The target was a Cro/C1-type helix-turn-helix DNA-binding domain-containing protein from Bacillales, and the sequence used may be a single domain of it. Its binding site ran across strands and neighbouring helices, mixing charged side chains with hydrophobic ones.

Target sequence: MKYELGRCLLNERLMESGKSAEWLAKDLLIKPERIYDFIENKRVMPLKIAISIADSIGCDVGALYELIPNEYELKGE

The binder was an antibody Fv, which began as: VH: QVQLVQSGAEVKKPGASVKVSCKASGYTFIYLAIHWVRQAPGQGLEWMGYINPHNGATKYNEKFKGKATMTSDTSASTAYMELSSLRSDDTAVYYCARGQRKAYYFKYWGQGTTVTVSS VL: DIVMTQSPSTLSASVGDRVTITCKASQSVYKRLAWYQQKPGKAPKLLISDASKLHSGVPSRFSGSGSGTEFTLTISSLQPDDFATYFCQQDNNTPLTFGQGTKLEIK

Modelled complex:
Amino acid sequence: MKYELGRCLLNERLMESGKSAEWLAKDLLIKPERIYDFIENKRVMPLKIAISIADSIGCDVGALYELIPNEYELKGE
Amino acid sequence: QVQLVQSGAEVKKPGASVKVSCKASGYTFIYLAIHWVRQAPGQGLEWMGYINPHNGATKYNEKFKGKATMTSDTSASTAYMELSSLRSDDTAVYYCARGQRKAYYFKYWGQGTTVTVSS
Amino acid sequence: DIVMTQSPSTLSASVGDRVTITCKASQSVYKRLAWYQQKPGKAPKLLISDASKLHSGVPSRFSGSGSGTEFTLTISSLQPDDFATYFCQQDNNTPLTFGQGTKLEIK
């Protein structure tokens, strides 16, 4: 795998779009705690949810996470 | 064990520049960002920005754009921060710190480099 | 920028006391908050991340709590080694920002 997902950027994309995590949860018909879990890096967004989030807040799906080199490449250290 | 070792203290006159180094060891340098944090005498901590050695990408606190330039040398596992057009209020301790894979809190810090700017 | 405000700025306490330091964010940072201890002439030492996660090598008398805009660092029974300045830091948004610090002085 080429990349790993690094820092979740949902909080930054929400701020840029002028929308709240609570608004997003309501728009997606999910509990706000799921959005908080993504922001806090407790859970990685499933693809379906990531696409819906990107659509709701008007950003590219790939902009929801920092991309870092695959940790598999770090294994030989 | 992860270590960040910074260059020694510097005394400069107003208008000069200074380049602080931060040599990393104990991990693969190119995969984790190096952040810079300053602390003026008797003051709190200010985040200045980071460099990602993997691709050379930088992010600066707007306050320090034009003042600070962050670079890295992957062959030497060393990050650099250059401060230009020094003024007396640039006098501070400058720390490098390593980011985490999924967060920007800092477990590993350099020992700090004191930069003193006086006429 | 997210402004982090600590209270109190200075705290005097005796060995054995329970000490609480508060950090307030100008907007929600969820649980993306860390606490540091700093002694004179030394780099900050990470105590807590993610509002409440105690890092290895940090004594269990330290604890953190809170989410959103209000957070606390608690030292349950103050020891002489705990005389230091404490900072909170949010990592929710860049620029990353620190509280102004709380100097803990032992009576």

Residues are numbered sequentially along each chain, not by an antibody scheme. All structures and binding effects described here were computed rather than measured.

In the starting design, heavy-chain Arg101 formed salt bridges with target Glu4 and Glu71, while heavy-chain Tyr104 lay against target Arg7 and hydrogen-bonded to Glu66. The light chain's CDR-L1 covered target Tyr36, Ile39 and Glu40, and its CDR-L3 ran along target Arg7, Asn11, Glu12 and Met15.

The first candidate carried heavy-chain Tyr31Arg in CDR-H1, and the predicted outcome was a gain of affinity. The tyrosine had rested on target Pro69. Arginine hydrogen-bonded to that proline's backbone, packed against target Ile68 and Glu71, and formed salt bridges with Glu4 and Glu71. A long, positive side chain plausibly suited this acidic patch. Heavy-chain Thr28 and Arg101 also gained hydrogen bonds, and the swap was carried forward.

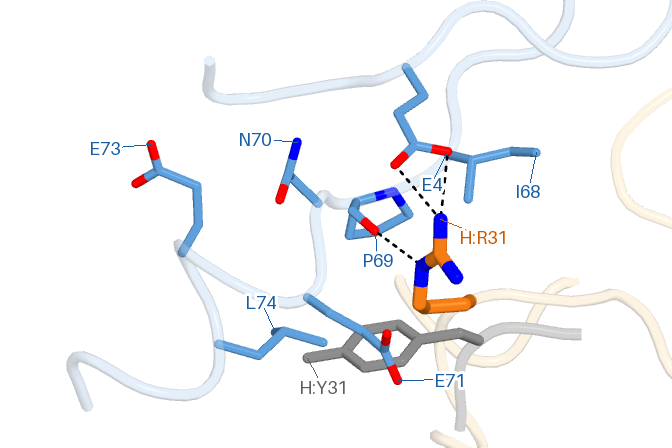
Heavy-chain Tyr31Arg near target Glu4, Ile68, Pro69 and Glu71, with the old side chain gray, the new one orange and target residues blue. These views use one predicted model apiece and draw its polar contacts as dashes; a bond that most other predictions lack is treated as absent in the text.

With light-chain Arg32Leu in CDR-L1, the modelled grip on the target was tighter than before. The arginine had hydrogen-bonded to target Asn41 and the backbones of Cys8 and Ile39, but it sat close to another positive charge, target Arg7. Leucine only grazed the target, while light-chain Asp91 gained a salt bridge with Arg7. Relief from repulsion probably outweighed the lost hydrogen bonds, and this swap was kept too.

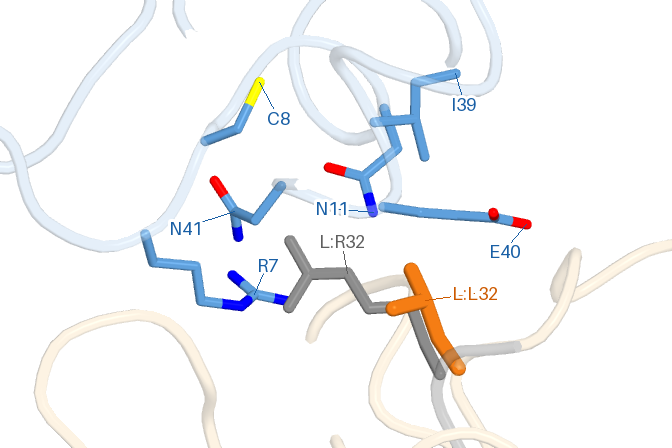
Light-chain Arg32Leu among target Arg7, Asn11, Ile39, Glu40 and Asn41.

Pairing light-chain Tyr30His in CDR-L1 with Asp91Arg in CDR-L3 gave far worse predicted binding. Tyr30 had lain across target Tyr36, Ile39 and Glu40, and Asp91 had paired with target Arg7. The variant could not be placed reliably on the target, so its contacts were unknown. A smaller ring or a positive charge facing Arg7 could each have hurt, and both swaps were dropped.

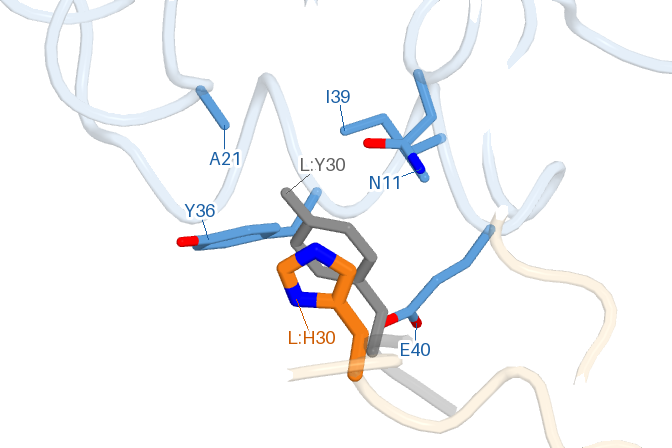
Light-chain Tyr30His with target Tyr36, Ile39 and Glu40.

With light-chain Tyr30Asp alone, computed binding came out much weaker than for the best design so far. Of the tyrosine's three partners, aspartate touched only target Glu40, bringing two negative charges together. Neighbouring light-chain Lys31 lost its hold on Glu40 as well. This surface appeared to favor a broad, uncharged ring over a short acid, and Tyr30 stayed.

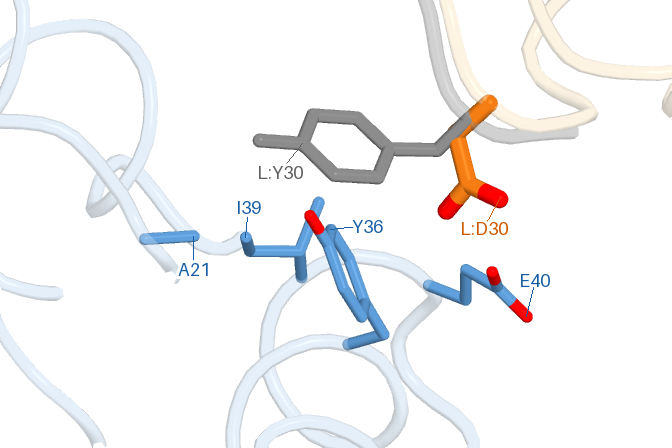
Light-chain Tyr30Asp beside target Ala21, Tyr36, Ile39 and Glu40.

The candidate combining heavy-chain Lys102Tyr in CDR-H3 with light-chain Lys31Asn in CDR-L1 was predicted to be a much weaker binder than the best design so far. Lys102 had packed against target Gly6 and made a backbone hydrogen bond to Asn41, while Lys31 had engaged target Glu40. No dependable model of the new complex emerged, leaving it unclear which swap did the damage. Both lysines were retained.

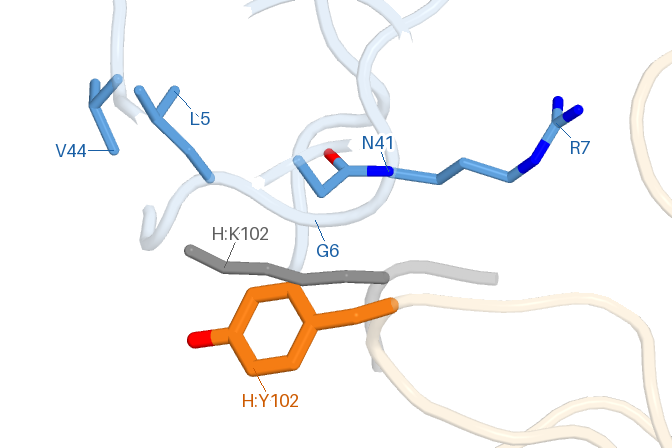
Heavy-chain Lys102Tyr near target Gly6, Arg7 and Asn41.

Given heavy-chain Arg31Ser and, in CDR-L3, light-chain Asn92Val, the binder was expected to hold the target more tightly. Serine gave up the arginine's salt bridge to target Glu4 and only brushed Ile68, Pro69 and Glu71. Valine lost the asparagine's hydrogen bonds to target Asn11 but still packed against it, and it kept the backbone hydrogen bond to target Arg7.

Around the valine, light-chain Tyr30 and Asn93 gained hydrogen bonds to target Asn11, and light-chain Leu32 settled against target Ile39. A better-seated light chain may have offset the heavy chain's losses, although this candidate alone could not apportion the credit. Both swaps entered the best design so far.

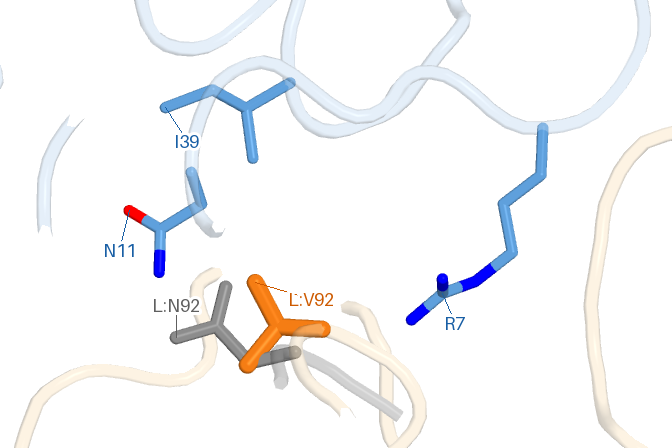
Light-chain Asn92Val with target Arg7, Asn11 and Ile39.

For light-chain Asp91Tyr, the prediction was essentially no change in affinity. Tyrosine lost both the salt bridge and the backbone hydrogen bond to target Arg7, making only slight contact with it. Meanwhile, target Leu74 exchanged heavy-chain Ile30 for heavy-chain Ser31 and Arg101 as packing partners. The salt bridge therefore seemed dispensable in this setting, but with nothing gained, Asp91 stayed.

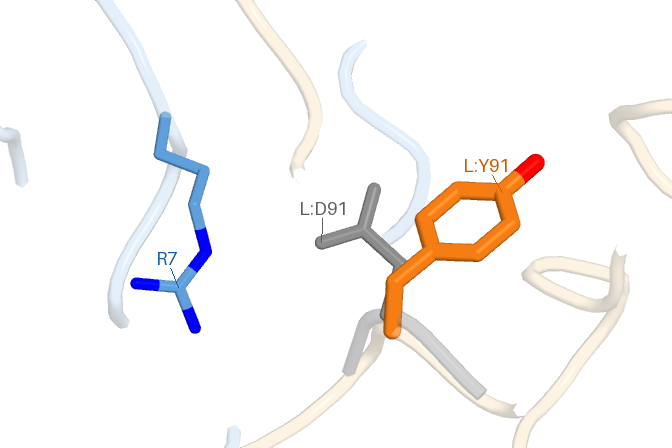
Light-chain Asp91Tyr beside target Arg7.

With heavy-chain Arg101Gly and Tyr104Phe together in CDR-H3, the modelled grip was far looser than before. Glycine had no side chain to replace the arginine's salt bridge with target Glu4 or its packing against Ile68. Phenylalanine still lay on target Arg7 but, lacking the hydroxyl, no longer held Glu66. The salt bridge from light-chain Asp91 also disappeared. Either swap could have been costly, and neither was kept.

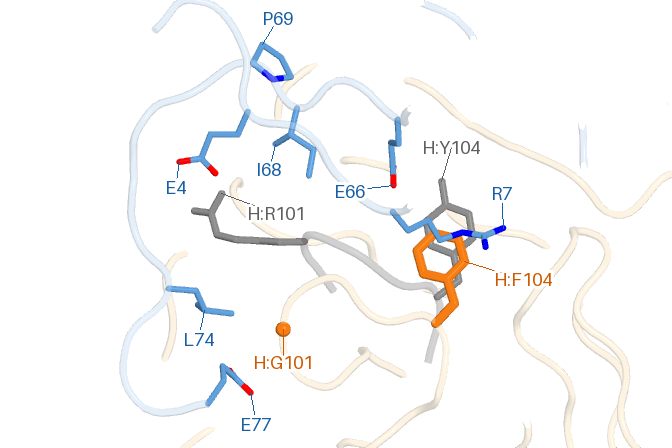
Heavy-chain Arg101Gly and Tyr104Phe with target Glu4, Arg7, Glu66 and Ile68.

Light-chain Lys31Arg with Asp91Gln meant worse predicted binding. Arginine kept the lysine's contacts with target Glu40 and added a salt bridge, but it also approached the positive target Lys42. Glutamine made no lasting contact where aspartate had held target Arg7, and heavy-chain Tyr104 lost target Glu66. The new salt bridge apparently could not cover these costs, so the pair was set aside.

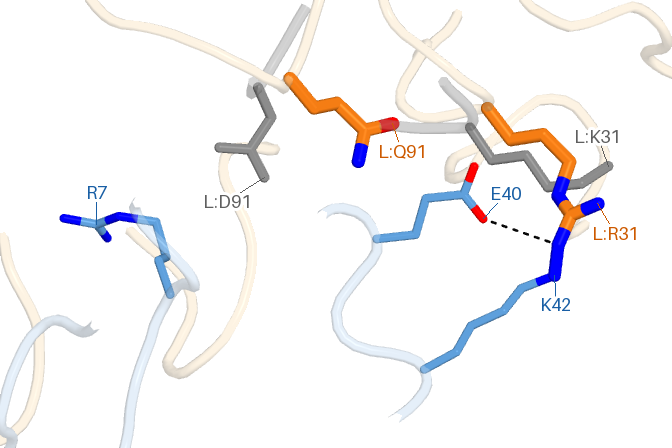
Light-chain Lys31Arg and Asp91Gln with target Arg7, Glu40 and Lys42.

With light-chain Asp91Trp, computed binding came out weaker than for the best design so far. Tryptophan merely skimmed target Arg7, losing both of the aspartate's bonds, although light-chain Tyr30 gained contact with target Ala21. Tyrosine had lost the same bonds without penalty, so the contacts did not explain the difference. The larger ring may have been harder to accommodate, and it was not adopted.

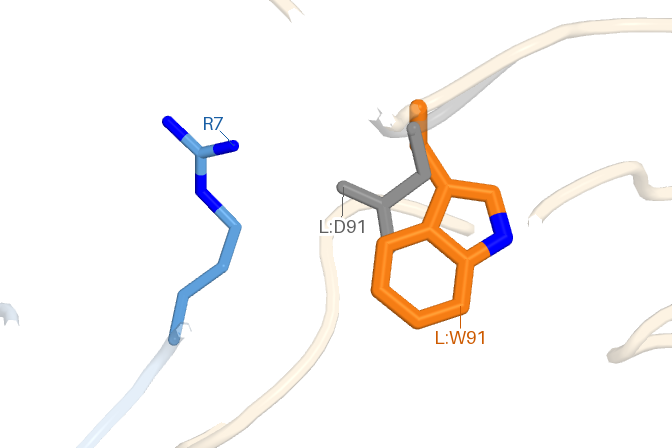
Light-chain Asp91Trp next to target Arg7.

The heavy-chain Thr28Asp candidate, altered in CDR-H1, was predicted to be a weaker binder than the best design so far. Threonine had sat at the rim, lightly touching target Glu71 and Lys75, and aspartate made similarly faint contact with target Glu73. Such sparse contacts explained little, though adding an acid beside a glutamate-rich stretch may have been unfavorable. Thr28 remained.

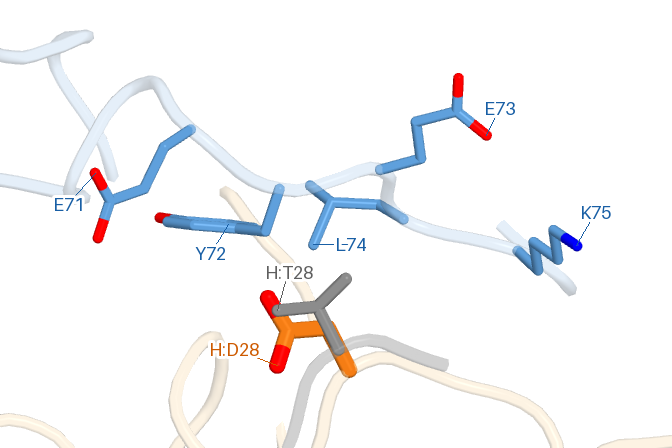
Heavy-chain Thr28Asp near target Glu71, Glu73 and Lys75.

Given heavy-chain Tyr104Glu, the binder was expected to hold the target far more loosely. Tyrosine had packed against target Arg7 and Glu66 and hydrogen-bonded to the latter, whereas the variant had no trustworthy bound arrangement. Glutamate might look like a partner for Arg7, but it removed the ring and probably brought a negative charge near Glu66. The swap was rejected.

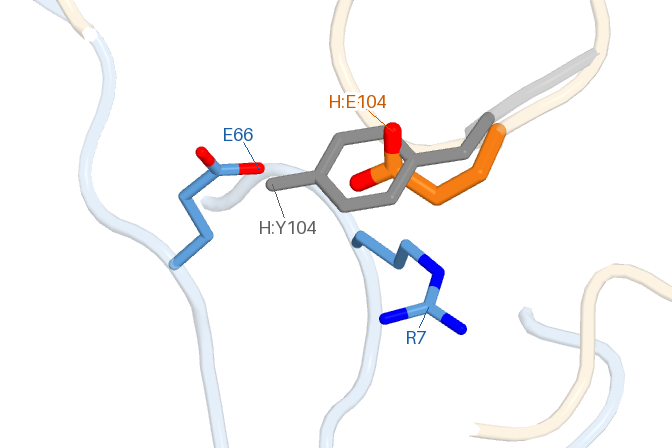
Heavy-chain Tyr104Glu, laid onto the earlier design's pose, with target Arg7 and Glu66.

For light-chain Val92Asn, which restored the starting residue, the predicted outcome was a large loss of affinity. Asparagine kept the backbone bond to target Arg7 and regained a hydrogen bond to Asn11. However, light-chain Tyr30 lost its own bond to Asn11, light-chain Leu32 left target Ile39, and heavy-chain Lys102 left target Asn41. This reversal isolated one half of the earlier double swap and supported keeping valine, whose value seemed to lie in how it let its neighbours sit.

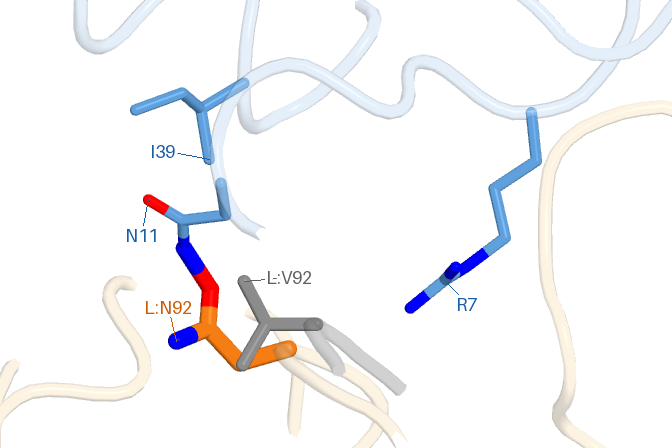
Light-chain Val92Asn among target Arg7, Asn11 and Ile39.

Light-chain Asp91Glu gave worse predicted binding. Although it carried the same charge, glutamate kept neither bond to target Arg7. Heavy-chain Tyr104 gained a hydrogen bond to that arginine but lost target Glu66. One extra methylene group was apparently enough to spoil the geometry, and the shorter acid was retained.

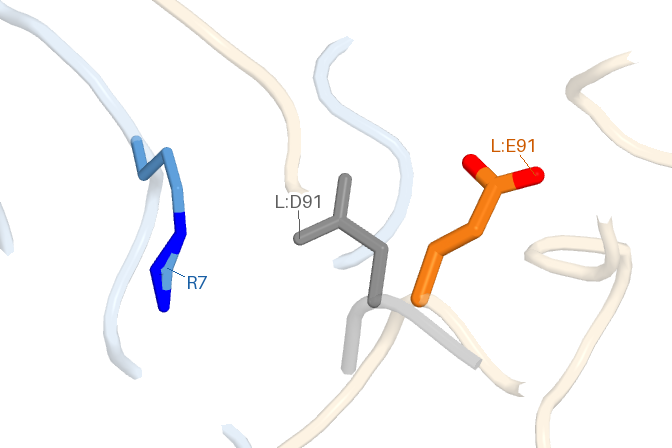
Light-chain Asp91Glu with target Arg7.

With heavy-chain Leu32Ile in CDR-H1 and light-chain Asp91Pro, computed binding came out weaker than for the best design so far. Isoleucine traded a glancing contact with target Ile68 for packing against Leu74. Proline kept the backbone hydrogen bond to target Arg7 but could not form the salt bridge. New contacts elsewhere, including a salt bridge from heavy-chain Arg98 to target Glu77, did not rescue the pair. The two effects could not be separated, and both swaps were discarded.

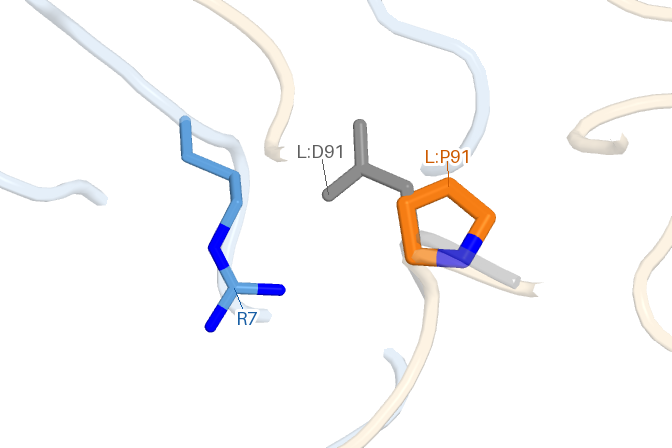
Light-chain Asp91Pro beside target Arg7.

With light-chain Leu32Tyr, the modelled grip was much looser than before. Tyrosine packed against target Ile39 and Glu40, as leucine had, and added hydrogen bonds to their backbones. Other polar contacts appeared too, but light-chain Tyr30 lost its bond to target Asn11 and heavy-chain Lys102 lost its packing against target Asn41. The contacts did not readily explain so large a drop, though the bulkier side chain may have displaced its neighbours. Leucine stayed.

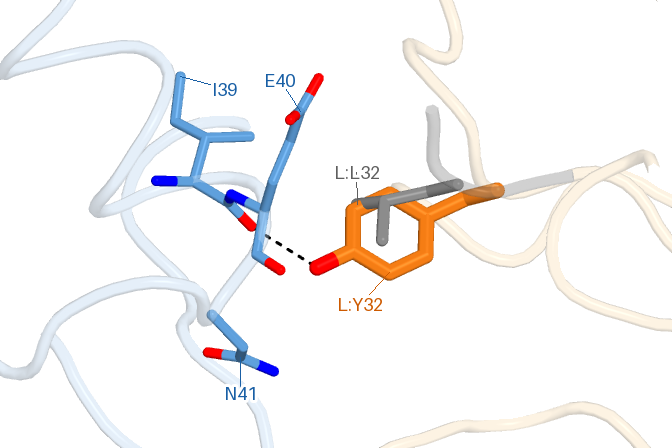
Light-chain Leu32Tyr near target Ile39, Glu40 and Asn41.

The best design overall was the sixth candidate, which differed from the start by heavy-chain Tyr31Ser and light-chain Arg32Leu and Asn92Val. It was predicted to bind far better than the starting design, with moderate confidence in the modelled interface.

Final sequence: VH: QVQLVQSGAEVKKPGASVKVSCKASGYTFISLAIHWVRQAPGQGLEWMGYINPHNGATKYNEKFKGKATMTSDTSASTAYMELSSLRSDDTAVYYCARGQRKAYYFKYWGQGTTVTVSS VL: DIVMTQSPSTLSASVGDRVTITCKASQSVYKLLAWYQQKPGKAPKLLISDASKLHSGVPSRFSGSGSGTEFTLTISSLQPDDFATYFCQQDVNTPLTFGQGTKLEIK

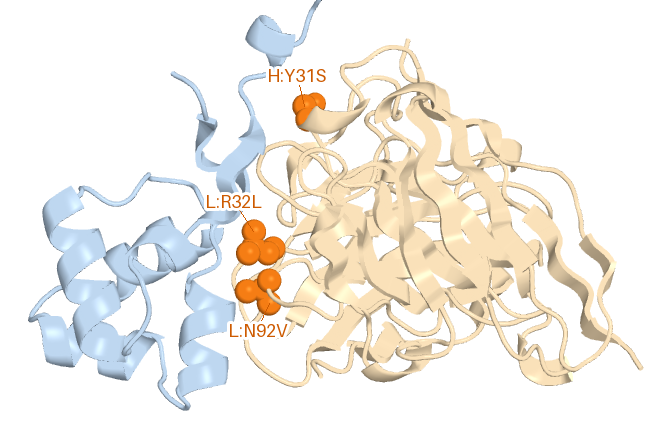
The whole final complex, with the target pale blue, the binder pale orange and the side chains that differ from the start as orange spheres.

Taken together, the predictions favored an interface carried by CDR-H3, CDR-L1 and CDR-L3. On the heavy chain, they favored Tyr104 spanning target Arg7 and Glu66, alongside a positive Arg101 facing target Glu4, although that arginine was changed only as part of a pair. At heavy-chain position 31, arginine outperformed tyrosine, while serine was never assessed alone.

On the light chain, they favored Tyr30 across target Tyr36, Ile39 and Glu40, with modestly sized hydrophobic side chains at positions 32 and 92. There, leucine and valine beat alternatives that made more hydrogen bonds of their own. Light-chain position 91 did best with aspartate facing target Arg7, or about equally well with tyrosine, and worse with glutamate or tryptophan. The predictions argued against arginine or tyrosine at light-chain position 32, and against acids at light-chain position 30 and heavy-chain positions 28 and 104, each of which lay near a target glutamate.